# Vibrio TusB and an 86-residue minibinder: mutations at the interface

The surface of TusB that this binder covers is largely greasy, built from aromatic and aliphatic side chains on helices, strands and the chain's last residues. Small polar groups are scattered through it, and acidic residues lie along one edge. The binder, a helical minibinder, laid three helices and a short loop against this surface.

Target, the protein TusB from Vibrio (possibly one domain of it): MLHIIQSQQAIKKALFYIVSSDTILLIEDGVYCASQNHEFYQMVSGKNVFALAEDIDARGLRPYTGNDICCIDYSGFVDLTAKNIASMTWV
Starting binder: SKLKKEIEKLKRYIKILEKLVVKEKKDAKEMIARPRKKLEDLGPEGDKIIKELKEATEPGKAYKLIIKRLKKLLKEVQKEYAENDN

Predicted starting complex, target first:
Amino acid sequence: MLHIIQSQQAIKKALFYIVSSDTILLIEDGVYCASQNHEFYQMVSGKNVFALAEDIDARGLRPYTGNDICCIDYSGFVDLTAKNIASMTWV
Amino acid sequence: SKLKKEIEKLKRYIKILEKLVVKEKKDAKEMIARPRKKLEDLGPEGDKIIKELKEATEPGKAYKLIIKRLKKLLKEVQKEYAENDN
């Protein structure tokens, strides 16, 4: 299942429903969770985590993004939706 | 041309994401309904969790957001293509 995280706080609620086979996509302010220095990074580290590159770059987060976070463009986003049978948007 | 290929790609992505808006609403109902049946058997604690799920999610919102961004980009590329034909 693809979990799309739109805010920093949304990851806290989503984690109750994310299982090990699920995929996490960070977008909008949710991309702050991709920063190694952010308190919420530990909640996503080690999971199957992607971040929308447009949102990372808009916030200047590239230098701080964890090595285990895969940054993707819009083509990568569409591919990710094709690889998952179901999705949920967390706000 | 490169611009025409980009236009067709963006149109294709928009169509895919438009279908996913509707599908995610269905997926969200199935996710909530499954815990909800179990959670409703728990009485007030189950009702609290169902309320938290409904407040924490907005089905289709991410796809609607990205569609809006892609439509804006599509208009920009279409304008550039028309200018290059003149």

In the starting model, binder helix 1 ran past target Phe77, Val78 and Thr81, then past Ser87 to Thr89, and ended near Tyr17 and Trp90. Helix 2 and the loop after it met Lys13, Trp90 and Val91. Helix 3 covered Ile4, Tyr74 and Phe77, with its Arg69 facing the acidic Glu28 and Asp55.

The structures and the effects on binding described here are a prediction model's reasonable guesses; nothing was measured. Each candidate was the incumbent plus one mutation, and replaced it only if predicted to bind better.

1. The first candidate carried Ile66Phe, on binder helix 3. The isoleucine had rested against target Tyr74 and Phe77. The interaction made by the Ile66Phe variant was predicted to keep about the incumbent's strength, so the incumbent stayed. Phe66 held both contacts and added target Ile27 and Leu52. The larger ring reached further, but the original contacts were probably enough.

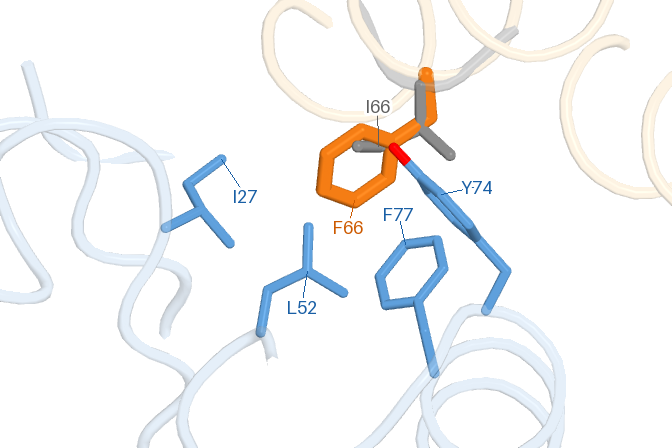
Close-up of Ile66Phe, old side chain gray and new one orange, with target Ile27, Leu52, Tyr74 and Phe77 in blue. Dashes in these pictures mark polar contacts in a single prediction; some don't hold up in repeat predictions, and the text doesn't count them.

2. Lys4Glu reversed a charge near the start of binder helix 1, where the lysine had no steady contact with the target. What Lys4Glu produced, where the target is concerned, was essentially unaltered predicted binding, and the incumbent stayed. Glu4 found no steady partner either, so the change of charge probably had little to act on.

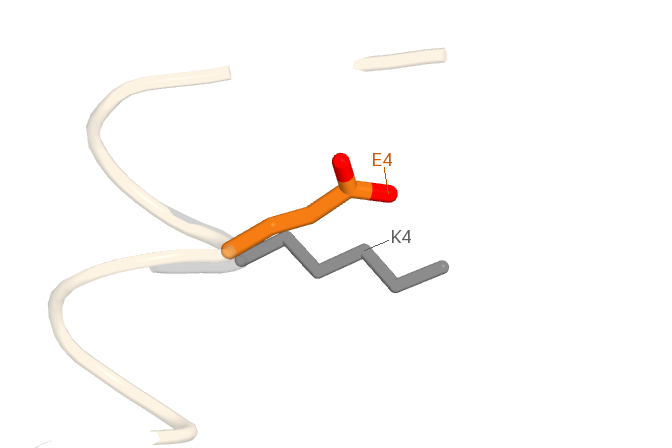
Close-up of Lys4Glu, with no target residue near enough to be drawn.

3. The next candidate had Tyr13Gln, on binder helix 1. The tyrosine had hydrogen-bonded to target Ser75 and lain against Ser75 and Val78. Of the two, the incumbent and the Tyr13Gln variant, neither was predicted to be clearly the better binder, and the incumbent stayed. Gln13 kept the hydrogen bond to Ser75 and the contact with Val78. A polar side chain without a ring apparently served as well here.

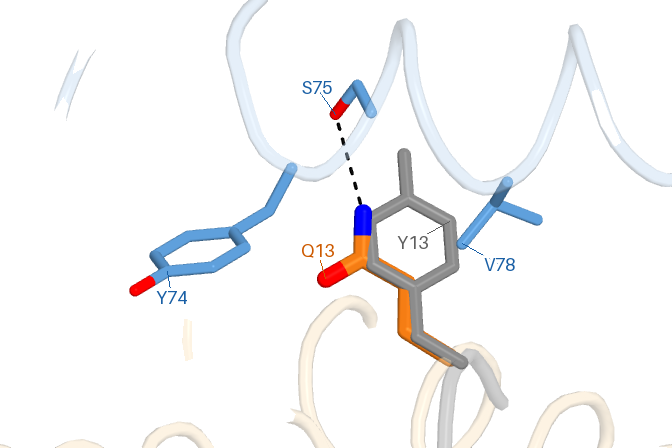
Close-up of Tyr13Gln with target Tyr74, Ser75 and Val78.

4. Leu20Asn put a polar side chain on binder helix 1 where the leucine had touched target Thr81. The variant's interaction was expected to hold about the same strength as the incumbent's, which was retained. Asn20 made a hydrogen bond to Thr81, and binder Lys61 met target Val91. Binder Asp27 lost target Ala86, and binder Ala28 lost Met88. Polar pairing with the threonine may have made up for the lost greasy contact.

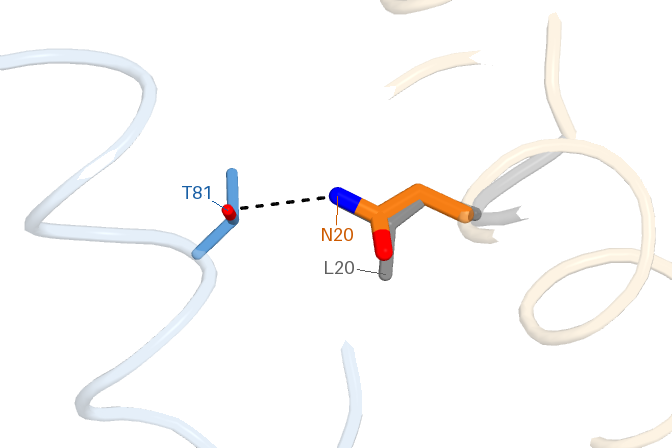
Close-up of Leu20Asn with target Thr81.

5. Tyr13Thr returned to the residue that bonded to target Ser75 and lay against Ser75 and Val78. What it produced at the target was predicted to be much the same binding, and the incumbent stayed. The short Thr13 only grazed Val78, while binder Lys9 took up a hydrogen bond to Ser75. That replacement bond may have offset the smaller side chain.

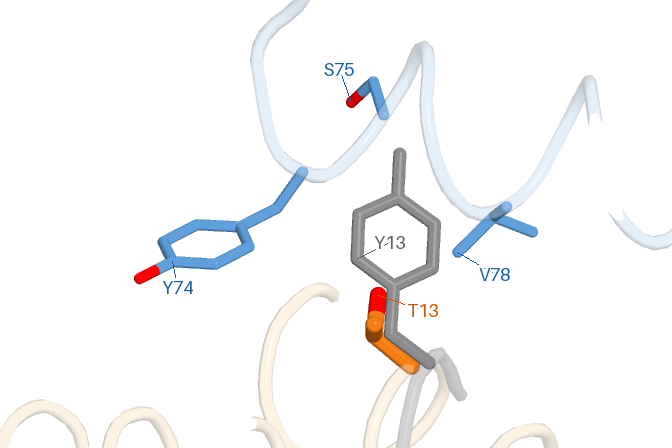
Close-up of Tyr13Thr with target Tyr74, Ser75 and Val78.

6. Tyr13Asn replaced the same tyrosine, with its contacts to target Ser75 and Val78, by a small amide. Between the incumbent and this variant, the model picked no clear winner in predicted binding; the incumbent stayed. Asn13 touched Val78 but not Ser75. Binder Lys9 again hydrogen-bonded to Ser75, and binder Leu17 gained Val78. Neighboring side chains probably covered for the missing ring.

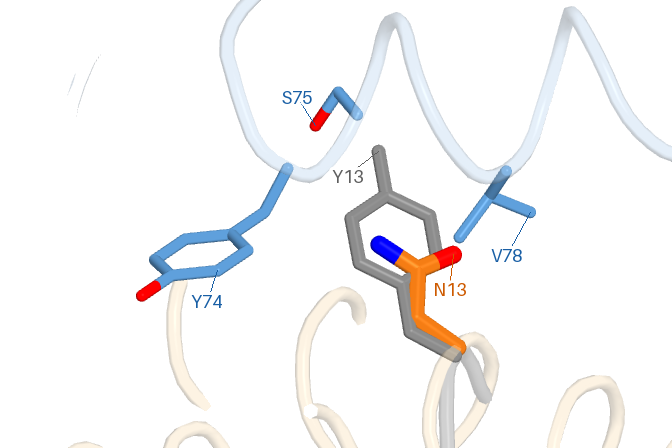
Close-up of Tyr13Asn with target Tyr74, Ser75 and Val78.

7. Met31Phe lay further along binder helix 1, where the methionine had sat against target Tyr17 and Trp90. The interaction made by the Met31Phe variant was predicted to gain strength over the incumbent, and this candidate became the new incumbent. Phe31 kept Tyr17 and exchanged Trp90 for Met88. An aromatic ring probably suits this greasy, partly aromatic spot better than methionine's flexible chain.

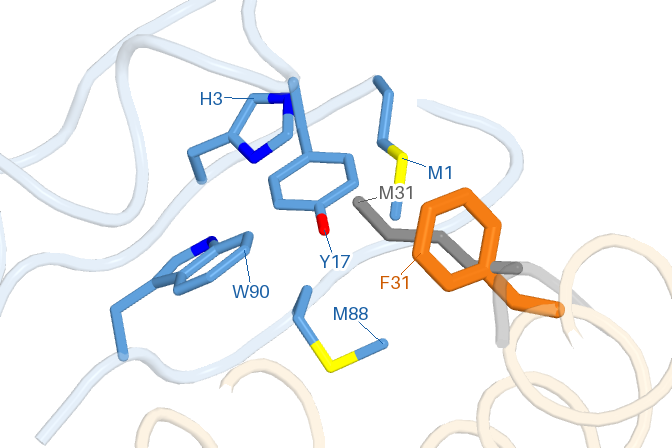
Close-up of Met31Phe with target Met1, His3, Tyr17, Met88 and Trp90.

8. With Phe31 in place, Leu53Trp was tried on binder helix 2. The leucine had contacted target Tyr17 and Trp90. What Leu53Trp produced, where the target is concerned, was roughly unaltered predicted binding, so the incumbent stayed. Trp53 touched both residues and also Met88. The extra surface brought no predicted benefit, perhaps because leucine already filled the spot adequately.

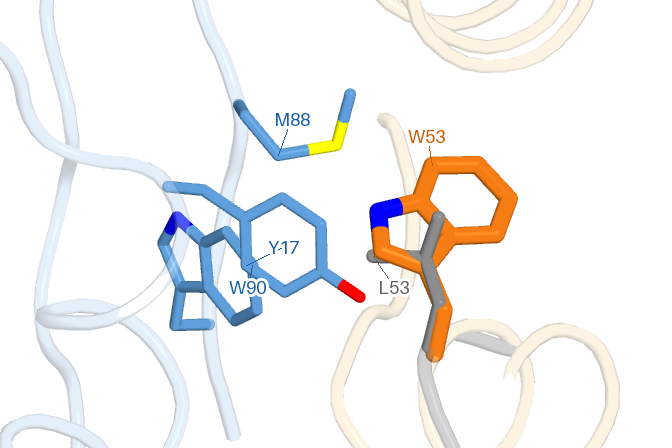
Close-up of Leu53Trp with target Tyr17, Met88 and Trp90.

9. Ile66Ala trimmed the helix 3 isoleucine that lay against target Tyr74 and Phe77. Of the incumbent and the Ile66Ala variant, neither was predicted to be clearly the better binder; the incumbent stayed. Ala66 kept only Tyr74, and binder Leu17 lost Phe77. Binder Arg69 gained a contact with target Glu54 and a hydrogen bond to Tyr74. Those additions may have balanced the smaller greasy contact.

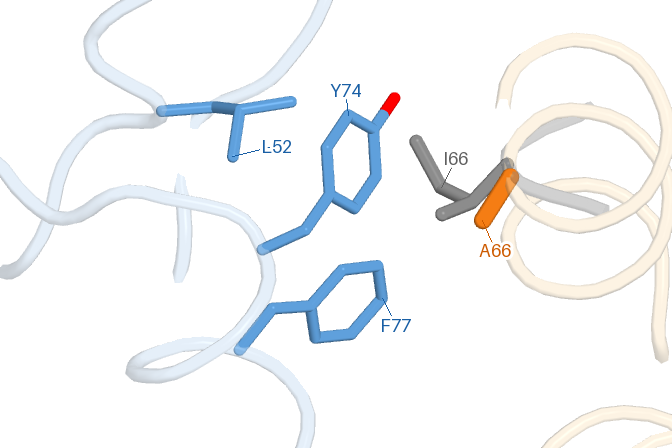
Close-up of Ile66Ala with target Leu52, Tyr74 and Phe77.

10. Leu53Tyr went back to the helix 2 leucine and its contacts with target Tyr17 and Trp90. The variant's interaction was predicted to be about as strong as the incumbent's, and the incumbent stayed. Tyr53 met the same two residues. Binder Tyr63 gained a contact with target Ser87, while binder Phe31 lost Met88. Like tryptophan, tyrosine seemed to be accepted here without improving on leucine.

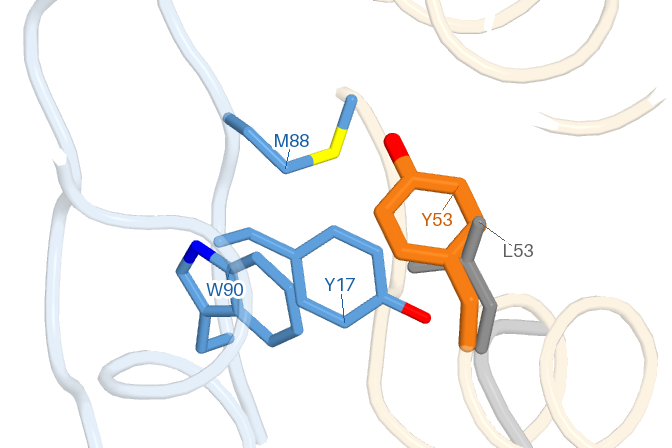
Close-up of Leu53Tyr with target Tyr17, Met88 and Trp90.

11. Leu17Phe enlarged a helix 1 side chain that had touched target Phe77. What it produced at the target was predicted to be little-changed binding, and the incumbent stayed. Phe17 met Phe77 and Val78, and binder Tyr13 reached target Tyr74, but binder Ile16 lost Val78. The larger ring may simply have taken over surface that its neighbor had covered.

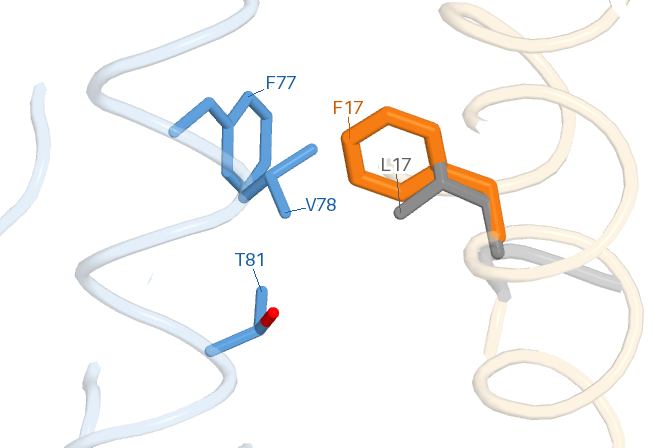
Close-up of Leu17Phe with target Phe77, Val78 and Thr81.

12. Glu58Ala removed a charged side chain from the loop before binder helix 3. Glu58 had paired backbone to backbone with target Thr89 and touched Val91. Between the incumbent and this variant, there was no clear favorite in predicted binding; the incumbent stayed. Ala58 kept both contacts. The hydrogen bond belongs to the backbone, so losing the acidic group probably mattered little.

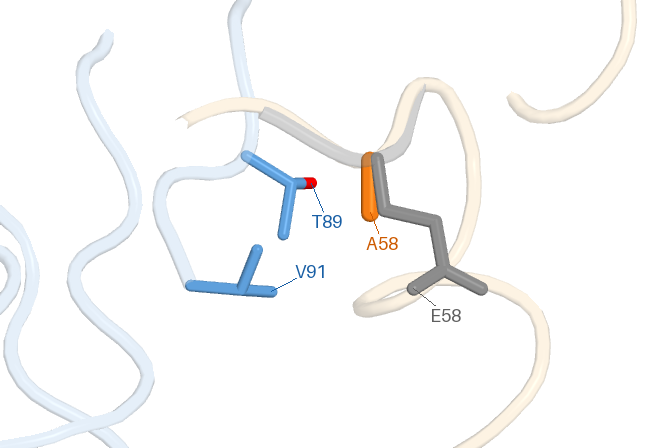
Close-up of Glu58Ala with target Thr89 and Val91.

13. Thr57Trp placed a large aromatic in the same loop, where the threonine had touched target Met88 and Trp90. The interaction made by the Thr57Trp variant was predicted to lose strength against the incumbent, which was kept. Trp57 still met both residues, and binder Arg36 and Leu53 gained contacts. However, binder Glu24 lost its hydrogen bond to the backbone of Met88, Ala28 lost Met88 and Ala56 lost Trp90. The added bulk probably disturbed these neighbors.

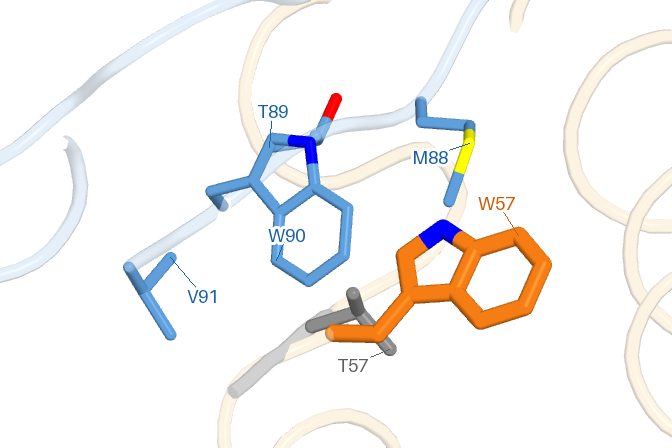
Close-up of Thr57Trp with target Met88, Thr89, Trp90 and Val91.

14. Pro35Gln lay toward the end of binder helix 1, at a proline with no steady contact with the target. What Pro35Gln produced, where the target is concerned, was tighter predicted binding, and this candidate became the incumbent, now carrying Met31Phe and Pro35Gln. Gln35 lay against target Tyr17, and binder Asp27 gained a hydrogen bond to the backbone of Ser87. The longer side chain probably helped by reaching the tyrosine.

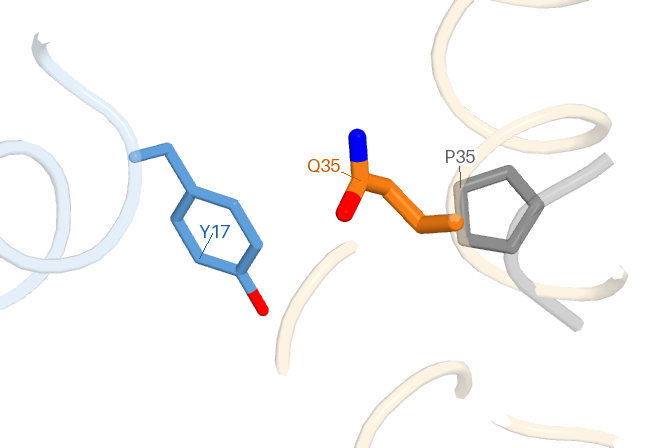
Close-up of Pro35Gln with target Tyr17.

15. Gln35Leu then exchanged that glutamine, in contact with target Tyr17, for a greasy side chain of similar size. Of the incumbent and the Gln35Leu variant, neither was predicted to be clearly the better binder; the incumbent stayed. Leu35 also touched Tyr17, which suggests that reach matters more than polarity here.

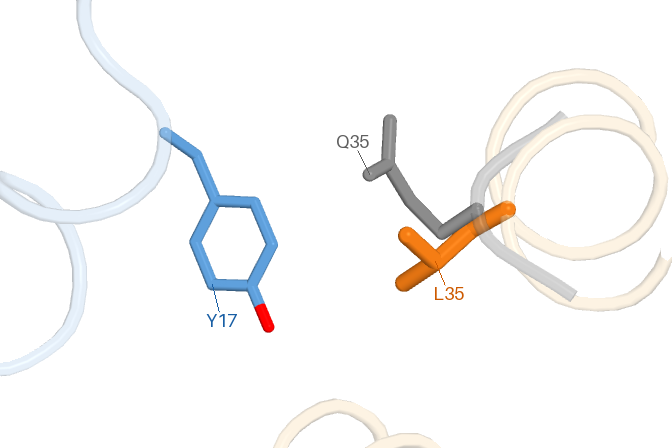
Close-up of Gln35Leu with target Tyr17.

16. Ile16Tyr changed a helix 1 residue that had rested against target Val78. The variant's interaction was predicted to match the incumbent's strength closely, and the incumbent stayed. Tyr16 kept Val78, touched Thr81, and hydrogen-bonded to Thr81 and to the backbone of Ala82. The contacts alone do not explain why these additions brought no predicted gain.

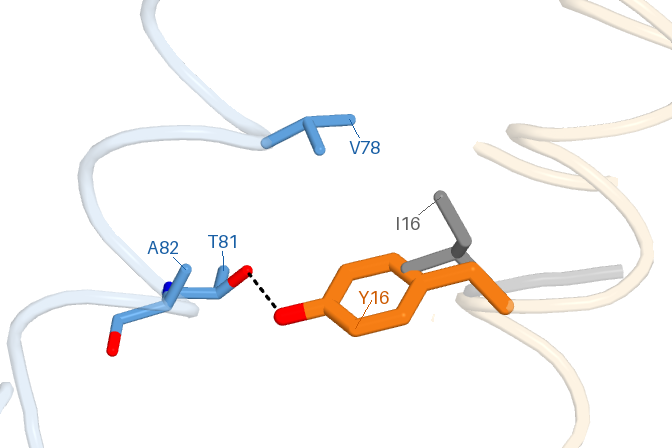
Close-up of Ile16Tyr with target Val78, Thr81 and Ala82.

17. Arg69Lys swapped one positive charge for another on binder helix 3. The arginine had formed salt bridges with target Glu28 and Asp55 and touched Tyr74. What the mutation produced at the target was predicted to be nearly identical binding; the incumbent stayed. Lys69 kept all of these and added a salt bridge with Glu54. The retained positive charge probably accounts for the tie.

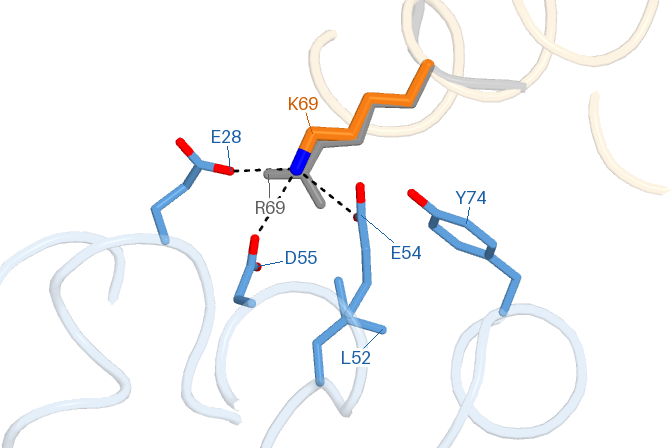
Close-up of Arg69Lys with target Glu28, Leu52, Glu54, Asp55 and Tyr74.

18. Tyr13Gln was tried again, now alongside Phe31 and Gln35. The tyrosine still bonded to target Ser75 and lay against Ser75 and Val78. Between the incumbent and this variant, neither stood out as the better predicted binder, and the incumbent stayed. Gln13 again bonded to Ser75 and touched Val78, so the position seemed just as tolerant in the new background.

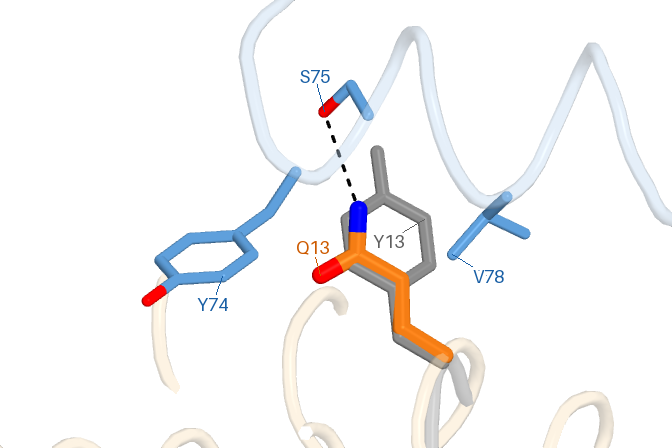
Close-up of Tyr13Gln in candidate 18, with target Tyr74, Ser75 and Val78.

19. Glu24Ser shortened a helix 1 side chain with many contacts: hydrogen bonds to target Ser87 and Thr89 and to the backbone of Met88 and Thr89. The interaction made by the Glu24Ser variant was nevertheless predicted to keep about the incumbent's strength, and the incumbent stayed. Ser24 only brushed Ser87, though binder Lys61 gained Val91. The contacts do not explain how so large a loss could go unpunished.

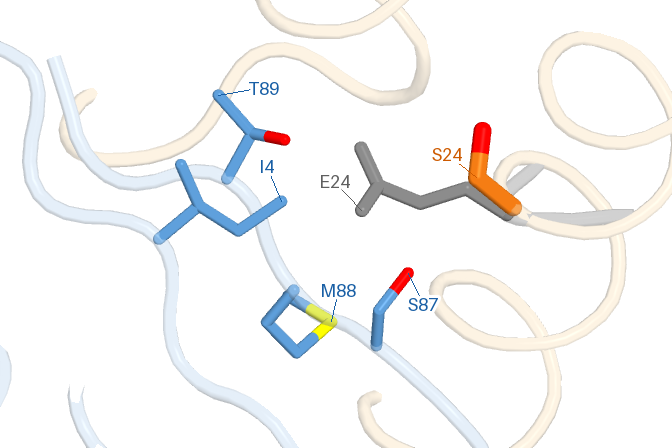
Close-up of Glu24Ser with target Ile4, Ser87, Met88 and Thr89.

The last incumbent, and the best design overall, carried Met31Phe and Pro35Gln. It was predicted to bind far better than the starting design. In its model, Phe31 touched target Met1, Tyr17 and Met88, and Gln35 touched Tyr17.

Final binder: SKLKKEIEKLKRYIKILEKLVVKEKKDAKEFIARQRKKLEDLGPEGDKIIKELKEATEPGKAYKLIIKRLKKLLKEVQKEYAENDN

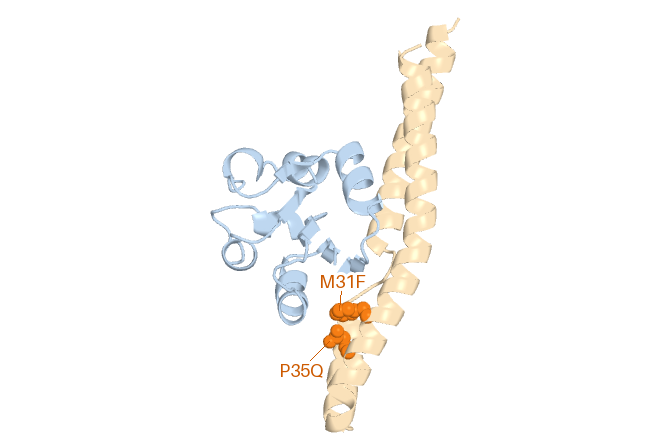
The whole final complex, target pale blue and binder pale orange, with the side chains that differ from the start as orange spheres.

What this target wants from a binder

The predictions favor strengthening the end of helix 1 that faces target Tyr17 and Met88. Position 31 wanted an aromatic ring, with phenylalanine preferred to methionine. Position 35 wanted a side chain long enough to reach Tyr17; glutamine and leucine did about equally well. Both also removed a proline, so the contact may not be the whole reason.

Elsewhere, the predictions favor holding the existing contacts over adding size. Position 53 should cover Tyr17 and Trp90, but leucine did as well as tryptophan or tyrosine. Positions 16, 17 and 66 face Tyr74, Phe77 and Val78, and larger rings there brought no predicted gain. Position 66 even tolerated alanine. Positions 13 and 20, near Ser75 and Thr81, accepted polar side chains.

Position 69 should probably stay positive, opposite Glu28 and Asp55, although no uncharged residue was tried. At position 58 the backbone pairing with Thr89 seems to matter more than the side chain. Glu24 looks important from its contacts, yet serine was predicted to do as well, so its role remains uncertain.

The clearest thing to avoid is bulk at position 57, where tryptophan was predicted to weaken binding; a small residue such as threonine is the safer choice. Changes far from the target, as at position 4, are unlikely to help through contact.